A tryptophan stands just ahead of the two active-site cysteines of the target, a thioredoxin from Gammaproteobacteria, and the starting antibody gathers around it. All structures and binding changes here come from a computer model judging predicted interfaces, not from measurement.

Target: MTHVTRSDIPVLVDFWAPWCGPCQTMAPAFVQAASMLEPRVRLAKVNTEDEQQLAAQFGIRSIPTLVLFKNGREVARQSGAMGASEIVRWALSRA

Starting antibody: VH: EVQLVESGGGLVQPGGSLRLSCAASGFTVSDYLMNWVRQAPGKGLEWVANILRRGSLAYYVDSVRGRFTISRDNAKNSLYLQMNSLRAEDTAVYYCARNLYSDGRDSGNTFAYWGQGTLVTVSS VL: DIQMTQSPSTLSASVGDRVTITCRASQSIYDYLAWYQQKPRKAPKLLIYKASTLQSGVPSRFSGSGSGTEFTLTISSLQPDDFATYYCQQSYIIPYTFGGGTKVEIK

The predicted pose of the binder on its target:
């Protein structure tokens, strides 16, 4: 959370949980997207089971949910699993 | 030895309420995702609800959302299902079930341990 | 919601027969599939999880295969204890859903 609010580049956050099948199957795509987006966009993950209050604070109602932050502020979000190229296109179109 | 024992089933009129209990032994109930699964007489299985470990966050099948509440009492090592506004289609044997793995990782949202079931009949 | 379609709904077989039951998911569930056995008036018993992994204590004549949308449960040589109803279940996404069941009856 700290690096989201203090980042001088956009941060893309994956809200997920271990019990979530789509979260688990998206994980490789998220890693691949990181290799394509960094250093222009920083990618991070939040385990909502461990960070339940944080997930509630951001109004996370379903997982996986990707949230893009710029200058510490949410600028976009997308619920549901995406492939690596979809993640990259989505993130860059809003960065 | 892991054991789950349901109780609280019975005959109730439409619109009525029942509270089901599931007493757990051989493991700590708060360490696992816990579930209710039901089976209407002569029919197949339907997952109803779960409650996440380390909290009270719960998920429900659409047909019961807003009417049923799953909960856990850690001191009694027990799981509960409060059923309100009961309908004829809620008639079923209700099973308490524990996930295979504590956190549901890696296809672990499968039900390795089941109770014997308790019958709920909703009829005029 | 993911629909799970099981076939056949009923089959008749003799002791010693090779039995195959199929299960189809309405969308990919990868290998997030389980198989259960249920006898009358009893709770289901987990046989297979992660599509092909045998649960502890389950006889080796049971096996599972498949991924994506198509899955099979095979009993290599049917035994008297195996006459029961079998259910598949997707464990991928809430709500977790079951197939309609396959009743295996004595011929």
């Amino acid at each position: 959370m700290t690096h989201v609010t203090r980042s001088d580049i956009p941060v893309l956050v994956d809200f997920w949980a271990p019990w979530c099948g789509p979260c688990q199957t998206m994980a490789p795509a998220f890693v691949q997207a990181a290799s394509m987006l960094e250093p222009r966009v920083r990618l991070a993950k939040v385990n909502t089971e461990d960070e339940q209050q944080l997930a509630a604070q951001f109004g996370i109602r379903s997982i996986p949910t990707l949230v893009l932050f710029k200058n510490g502020r949410e600028v976009a979000r997308q619920s549901g699993a995406m492939g690596a190229s979809e993640i990259v296109r989505w993130a860059l179109s809003r960065a | 030895e892991v054991q789950l024992v349901e109780s609280g089933g019975g005959l109730v009129q439409p619109g009525g309420s029942l509270r089901l209990s599931c007493a757990a032994s051989g493991f700590t109930v708060s360490d696992y995702l816990m579930n209710w699964v039901r089976q209407a007489p002569g029919k197949g299985l339907e997952w109803v609800a779960n409650i996440l470990r380390r909290g009270s966050l719960a998920y429900y099948v659409d047909s019961v959302r807003g009417r049923f509440t799953i909960s856990r009492d850690n001191a009694k090592n027990s799981l509960y299902l409060q059923m309100n506004s009961l309908r004829a289609e809620d008639t079923a044997v209700y099973y308490c079930a524990r996930n295979l793995y504590s956190d549901g990782r890696d296809s672990g949202n499968t039900f390795a341990y089941w109770g014997q079931g308790t019958l709920v009949t909703v009829s005029s | 919601d993911i629909q799970m379609t099981q076939s056949p709904s009923t089959l008749s077989a003799s002791v010693g027969d090779r039995v195959t039951i199929t299960c189809r998911a309405s969308q990919s569930i990868y290998d997030y599939l389980a198989w259960y056995q249920q006898k009358p008036r009893k709770a289901p018993k987990l046989l297979i999880y992660k599509a092909s992994t045998l649960q502890s204590g389950v006889p080796s004549r049971f096996s599972g295969s498949g991924s994506g949308t198509e899955f099979t449960l095979t009993i290599s040589s049917l035994q008297p204890d195996d006459f029961a109803t079998y259910y598949c279940q997707q464990s991928y996404i809430i709500p977790y859903t079951f197939g309609g069941g396959t009743k295996v009856e004595i011929k």

H: and L: mark heavy- and light-chain residues, numbered sequentially along each chain. Unprefixed residues, such as the tryptophan W19, are the target's. Each candidate is built from and compared with the reference, the best design so far.

## Candidate 1

H:L33 packs against W19, and H:R105 grazes P18 and Q24. L:Y92 lies against G21, P22 and T25, hydrogen-bonding to G21 and T25. How does predicted affinity change with H:L33F, H:R105S and L:Y92I?

Result: It falls sharply, and no reliable pose emerges. Isoleucine lacks tyrosine's ring and hydroxyl, a possible but unisolated cause.

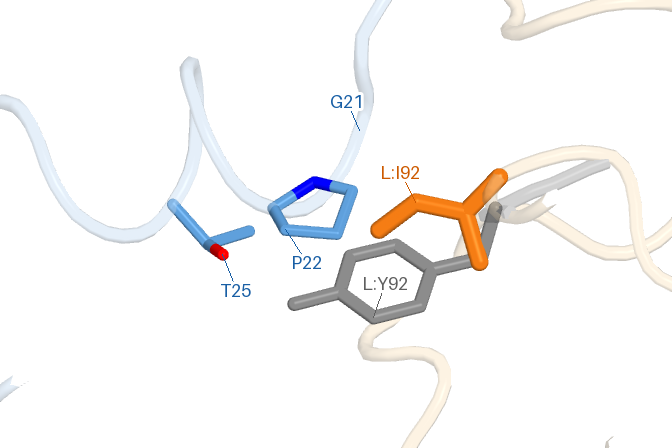
L:Y92I overlaid on the reference pose near G21, P22 and T25, with the old side chain gray, the new orange and the target blue. The close-ups each come from a single predicted structure, whose polar contacts are dashed; the text goes by what most predictions agree on, which may be fewer bonds.

## Candidate 2

H:V29 has no steady contact, H:R54 forms a salt bridge with D50, and L:Y32 rests on G21. Do H:V29F, H:R54G and L:Y32R tighten the predicted hold?

Result: Seemingly not; it loosens greatly, with no dependable pose. Glycine cannot keep the salt bridge, which may contribute.

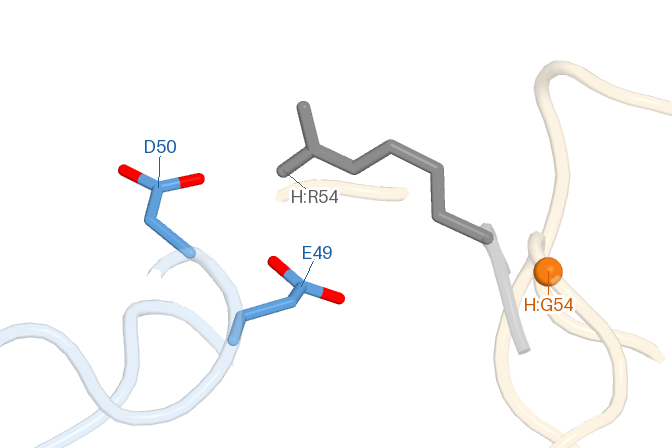
H:R54G overlaid on the reference pose near E49 and D50.

## Candidate 3

H:D103 touches P18 and shares a backbone hydrogen bond with W19, which H:G104 and L:Y96 only brush. Do H:D103R, H:G104S and L:Y96F tend to improve or spoil binding?

Result: They spoil predicted binding, and the pose is uncertain. Reversing a charge and replacing a flexible glycine might disturb CDR-H3.

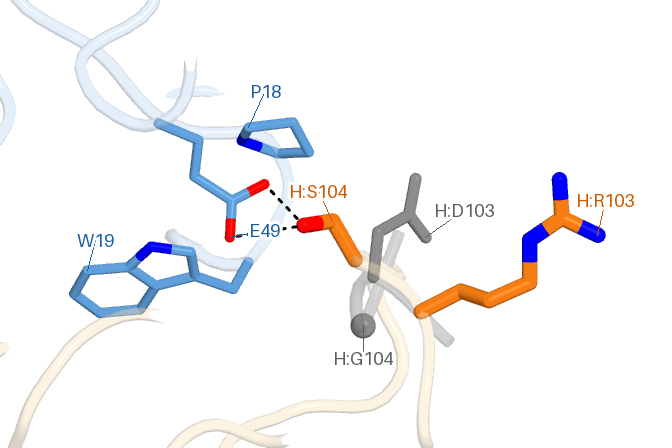
H:D103R and H:G104S with P18, W19 and E49.

## Candidate 4

Do H:R54K, L:Y92P and L:Y96L cost any binding? They replace D50's partner, the tyrosine along G21, P22 and T25, and a slight W19 contact.

Result: Yes, much predicted binding is lost, along with any trustworthy pose. Lysine keeps the charge, but proline removes a ring and constrains the backbone, perhaps upsetting the bond to G21.

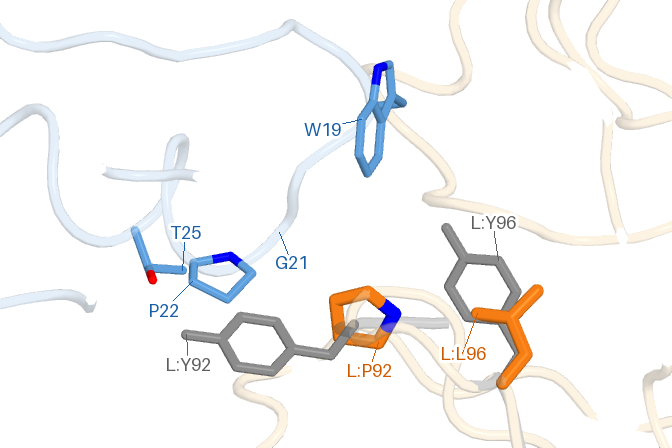
L:Y92P and L:Y96L overlaid on the reference pose near W19, G21, P22 and T25.

## Candidate 5

H:L33 and H:D103 both touch W19, while H:R54 pairs with D50. What happens to predicted affinity with H:L33F, H:R54M and H:D103G?

Result: It drops steeply, and the model cannot place the antibody with confidence. Methionine forfeits the salt bridge, though either accompanying mutation could also be responsible.

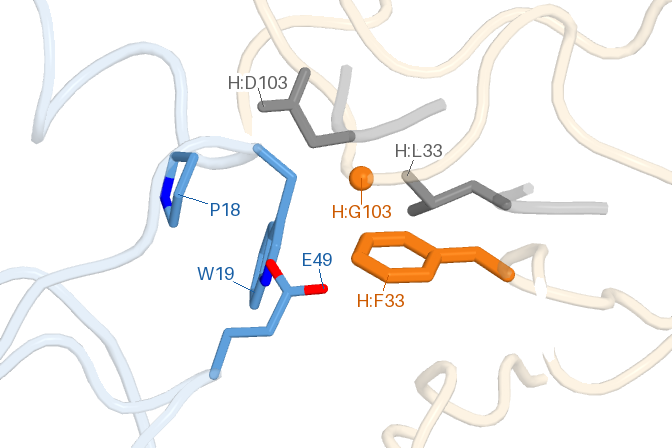
H:D103G and H:L33F with P18, W19 and E49.

## Candidate 6

Does H:R54G alone, at the position paired with D50, grip the target more tightly?

Result: Seemingly not; the predicted grip weakens and the pose is unsettled. The arginine matters in this reference, probably through its salt bridge. Candidate 2 falls further, suggesting that its other mutations add harm.

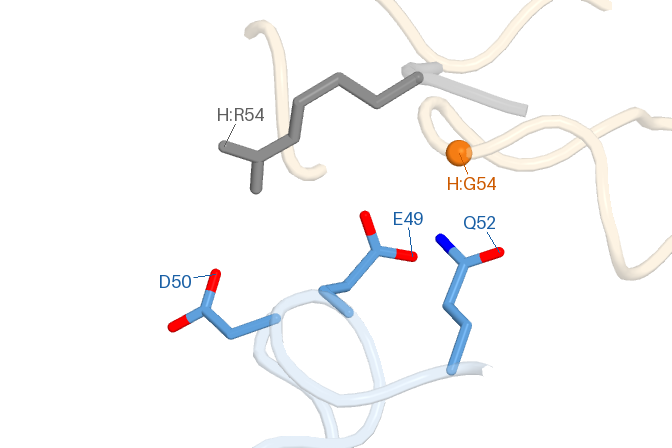
H:R54G with E49, D50 and Q52.

## Candidate 7

H:Y59 packs against W19, H:G104 skims P18 and W19, and L:Y92 covers G21, P22 and T25. Do H:Y59R, H:G104S and L:Y92N help or hurt?

Result: They badly hurt predicted binding, leaving no credible pose. Two aromatic rings give way to polar side chains, plausibly stripping away packing surface.

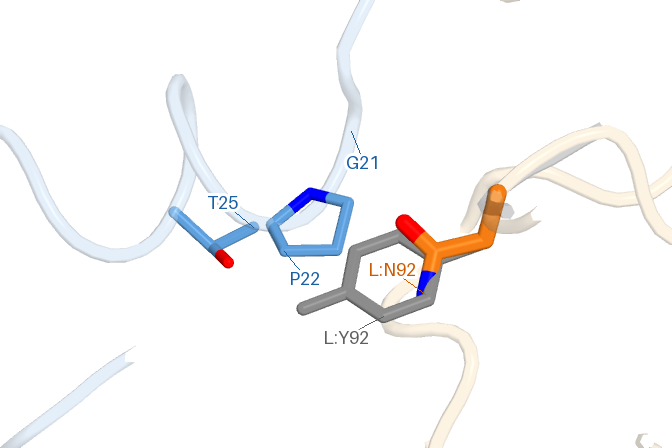
L:Y92N overlaid on the reference pose near G21, P22 and T25.

## Candidate 8

H:L52 and L:I94 pack against W19, H:R105 grazes P18 and Q24, and L:Y32 rests on G21. Is there a cost to H:L52Y, H:R105G, L:Y32R and L:I94L?

Result: No, predicted binding gains, and this becomes the reference. H:Y52 keeps W19, reaches T48, E49 and Q52, and hydrogen-bonds to T48. L:L94 stays on W19, H:G105 makes only slight contact, and L:R32 has no steady partner.

Elsewhere, the backbone bond to W19 passes from H:D103 to H:G104, H:D106 meets W19, H:Y59 gains I63, and L:Y30 leaves T25. The longer reach and hydroxyl of H:Y52 offer a likely explanation, but no mutation is isolated.

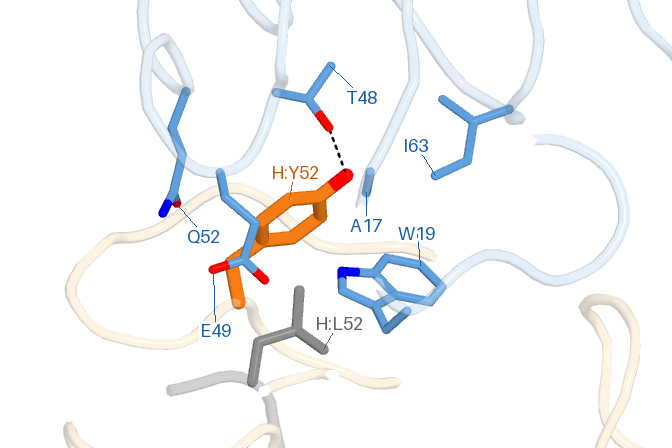
H:L52Y with A17, W19, T48, E49, Q52 and I63.

## Candidate 9

H:L33 packs against W19, H:D103 now lacks a steady contact, and L:Y96 brushes W19. How does predicted affinity respond to H:L33Y, H:D103R and L:Y96F?

Result: It falls. H:Y33 hydrogen-bonds to W19 and reaches E49, L:F96 packs against W19, and H:R103 just meets E49. However, H:G104 and H:D106 lose their W19 contacts and H:Y59 loses I63. A shifted CDR-H3 may outweigh the local gains.

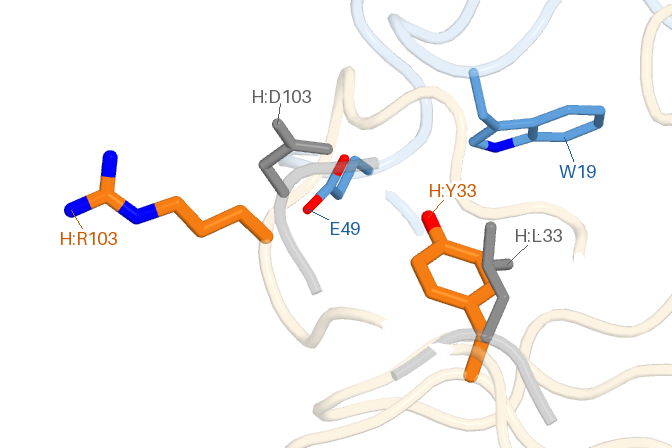
H:L33Y and H:D103R with W19 and E49.

## Candidate 10

H:L33 touches W19; H:Y59 touches W19, R61, S62 and I63; H:D106 touches W19 and G21. Do H:L33Y, H:Y59F and H:D106K strengthen the hold?

Result: Seemingly yes; predicted binding improves, and all three carry into the new reference. H:Y33 packs against and hydrogen-bonds to both W19 and E49, and H:F59 lies against W19, I60 and R61. H:K106 has no steady contact, while L:R32 now bonds to the W19 backbone.

Tyrosine's ring and hydroxyl seem suited to a spot between an aromatic and an acidic residue. Yet H:L33Y also appears in candidate 9, so its companions evidently matter.

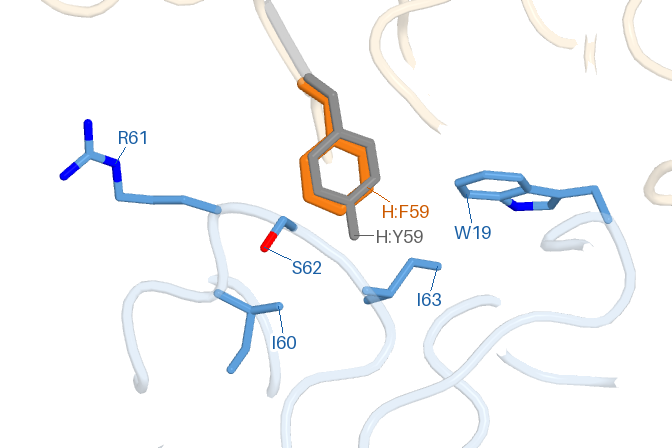
H:Y59F with W19, I60, R61, S62 and I63.

## Candidate 11

L:I93 rests against P22. Does L:I93S tend to improve or spoil binding?

Result: It improves predicted binding and joins the reference. Serine still touches P22, so the contacts do not explain the gain. A large hydrophobic side chain appears unnecessary here.

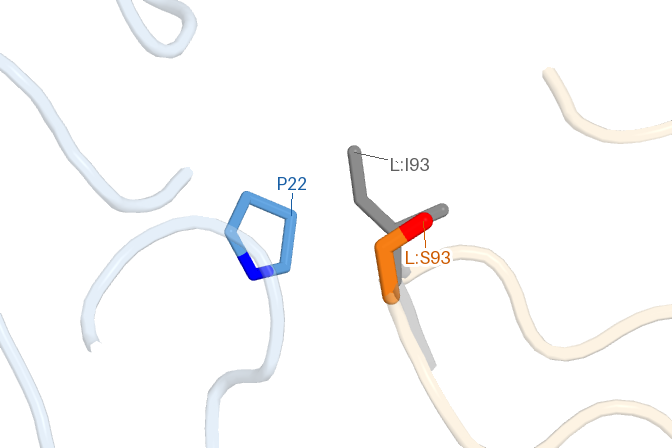
L:I93S beside P22.

## Candidate 12

H:R53 forms a salt bridge with E49, and H:L57 packs against Q52, A55 and A56; both backbones hydrogen-bond to Q52. L:Y96 brushes W19. Do H:R53N, H:L57Q and L:Y96F cost anything?

Result: Yes, the predicted loss is large, and the pose changes. H:N53 has no steady contact, H:Q57 lands on P22, and L:F96 packs against W19. Removing both a charge and a hydrophobic contact probably unmoors CDR-H2.

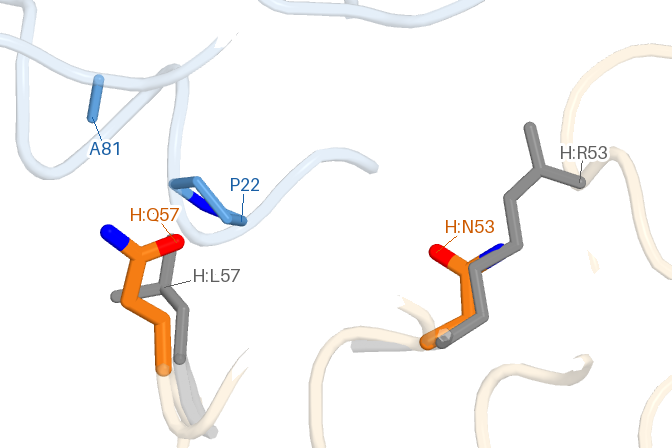
H:L57Q and H:R53N near P22 and A81, with the reference antibody overlaid on the new pose.

## Candidate 13

L:L94 packs against W19. What does L:L94F do to predicted affinity?

Result: It falls. Phenylalanine still touches W19, so the contacts reveal no cause. Its rigid, bulkier ring may fit less comfortably than leucine.

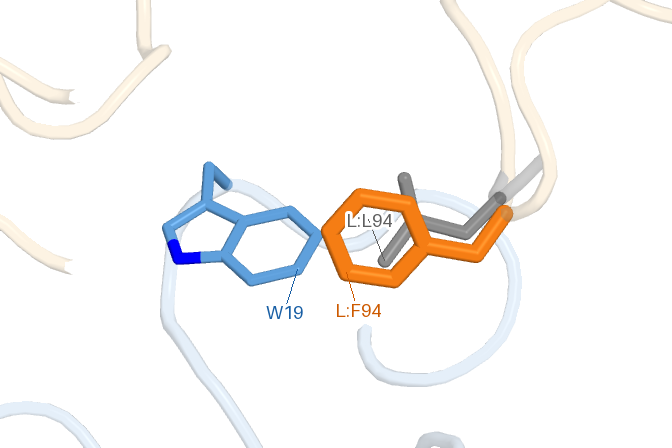
L:L94F beside W19.

## Candidate 14

L:S91 has no steady target contact. Does the L:S91A variant hold on more tightly?

Result: Seemingly not; the predicted grip stays similar, and the reference keeps serine. Alanine makes no steady contact either, so the hydroxyl probably contributes little.

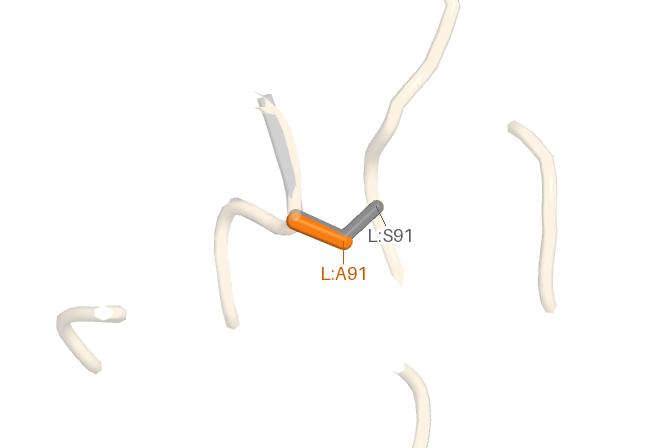
L:S91A, with no target residue close enough to draw.

## Candidate 15

H:R53 engages E49 and Q52, H:F59 spans W19 and I60 through I63, H:G104 skims W19 and E49, and L:S93 touches P22. Do H:R53S, H:F59M, H:G104R and L:S93Q improve or spoil binding?

Result: They severely spoil predicted binding, and no firm pose remains. Losing the E49 salt bridge and a broadly packed ring could both contribute.

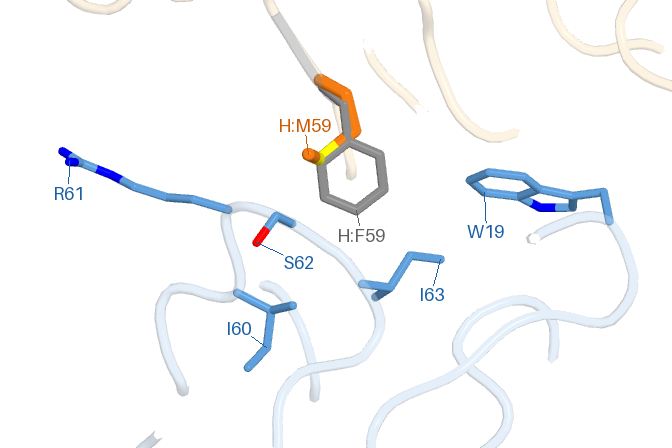
H:F59M overlaid on the reference pose near W19, I60, R61, S62 and I63.

## Candidate 16

H:R54 now only grazes Q52, while H:G105 and L:Y96 brush W19. Is any binding sacrificed by H:R54P, H:G105T and L:Y96H?

Result: Yes, predicted binding drops heavily, without a reliable pose. Such slight contacts cannot explain this; adding proline and removing glycine may distort the loops.

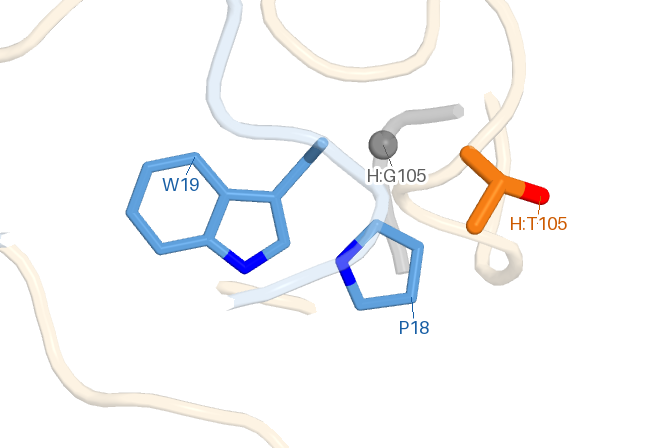
H:G105T overlaid on the reference pose near P18 and W19.

## What the target wants

The best design is candidate 11, carrying H:L33Y, H:L52Y, H:Y59F, H:R105G, H:D106K, L:Y32R, L:I93S and L:I94L. It is predicted to bind far better than the start, with moderate confidence in its interface.

Final antibody: VH: EVQLVESGGGLVQPGGSLRLSCAASGFTVSDYYMNWVRQAPGKGLEWVANIYRRGSLAFYVDSVRGRFTISRDNAKNSLYLQMNSLRAEDTAVYYCARNLYSDGGKSGNTFAYWGQGTLVTVSS VL: DIQMTQSPSTLSASVGDRVTITCRASQSIYDRLAWYQQKPRKAPKLLIYKASTLQSGVPSRFSGSGSGTEFTLTISSLQPDDFATYYCQQSYSLPYTFGGGTKVEIK

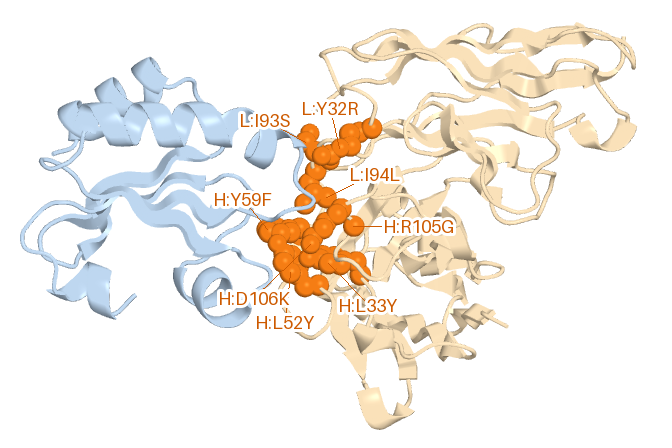
The final complex, with the target pale blue, the antibody pale orange and mutated side chains as orange spheres.

The predictions favor surrounding W19 with rings and a leucine. Tyrosines at H:33 and H:52 add hydrogen bonds to E49 and T48, H:F59 extends the packing across I60 through I63, and leucine suits L:94 better than phenylalanine.

To one side, they favor positively charged H:R53 against E49 and hydrophobic H:L57 against Q52, A55 and A56. To the other, L:Y92 covers G21 and P22 and bonds to T25, small L:S93 meets P22, and L:R32 bonds to Q24 and the W19 backbone.

They disfavor L:L94F and, in the starting antibody, H:R54G. Replacing H:R53, H:D103, H:G104, L:Y92 or L:Y96 also accompanies predicted losses every time, although those mutations always come in groups, so their individual costs remain uncertain.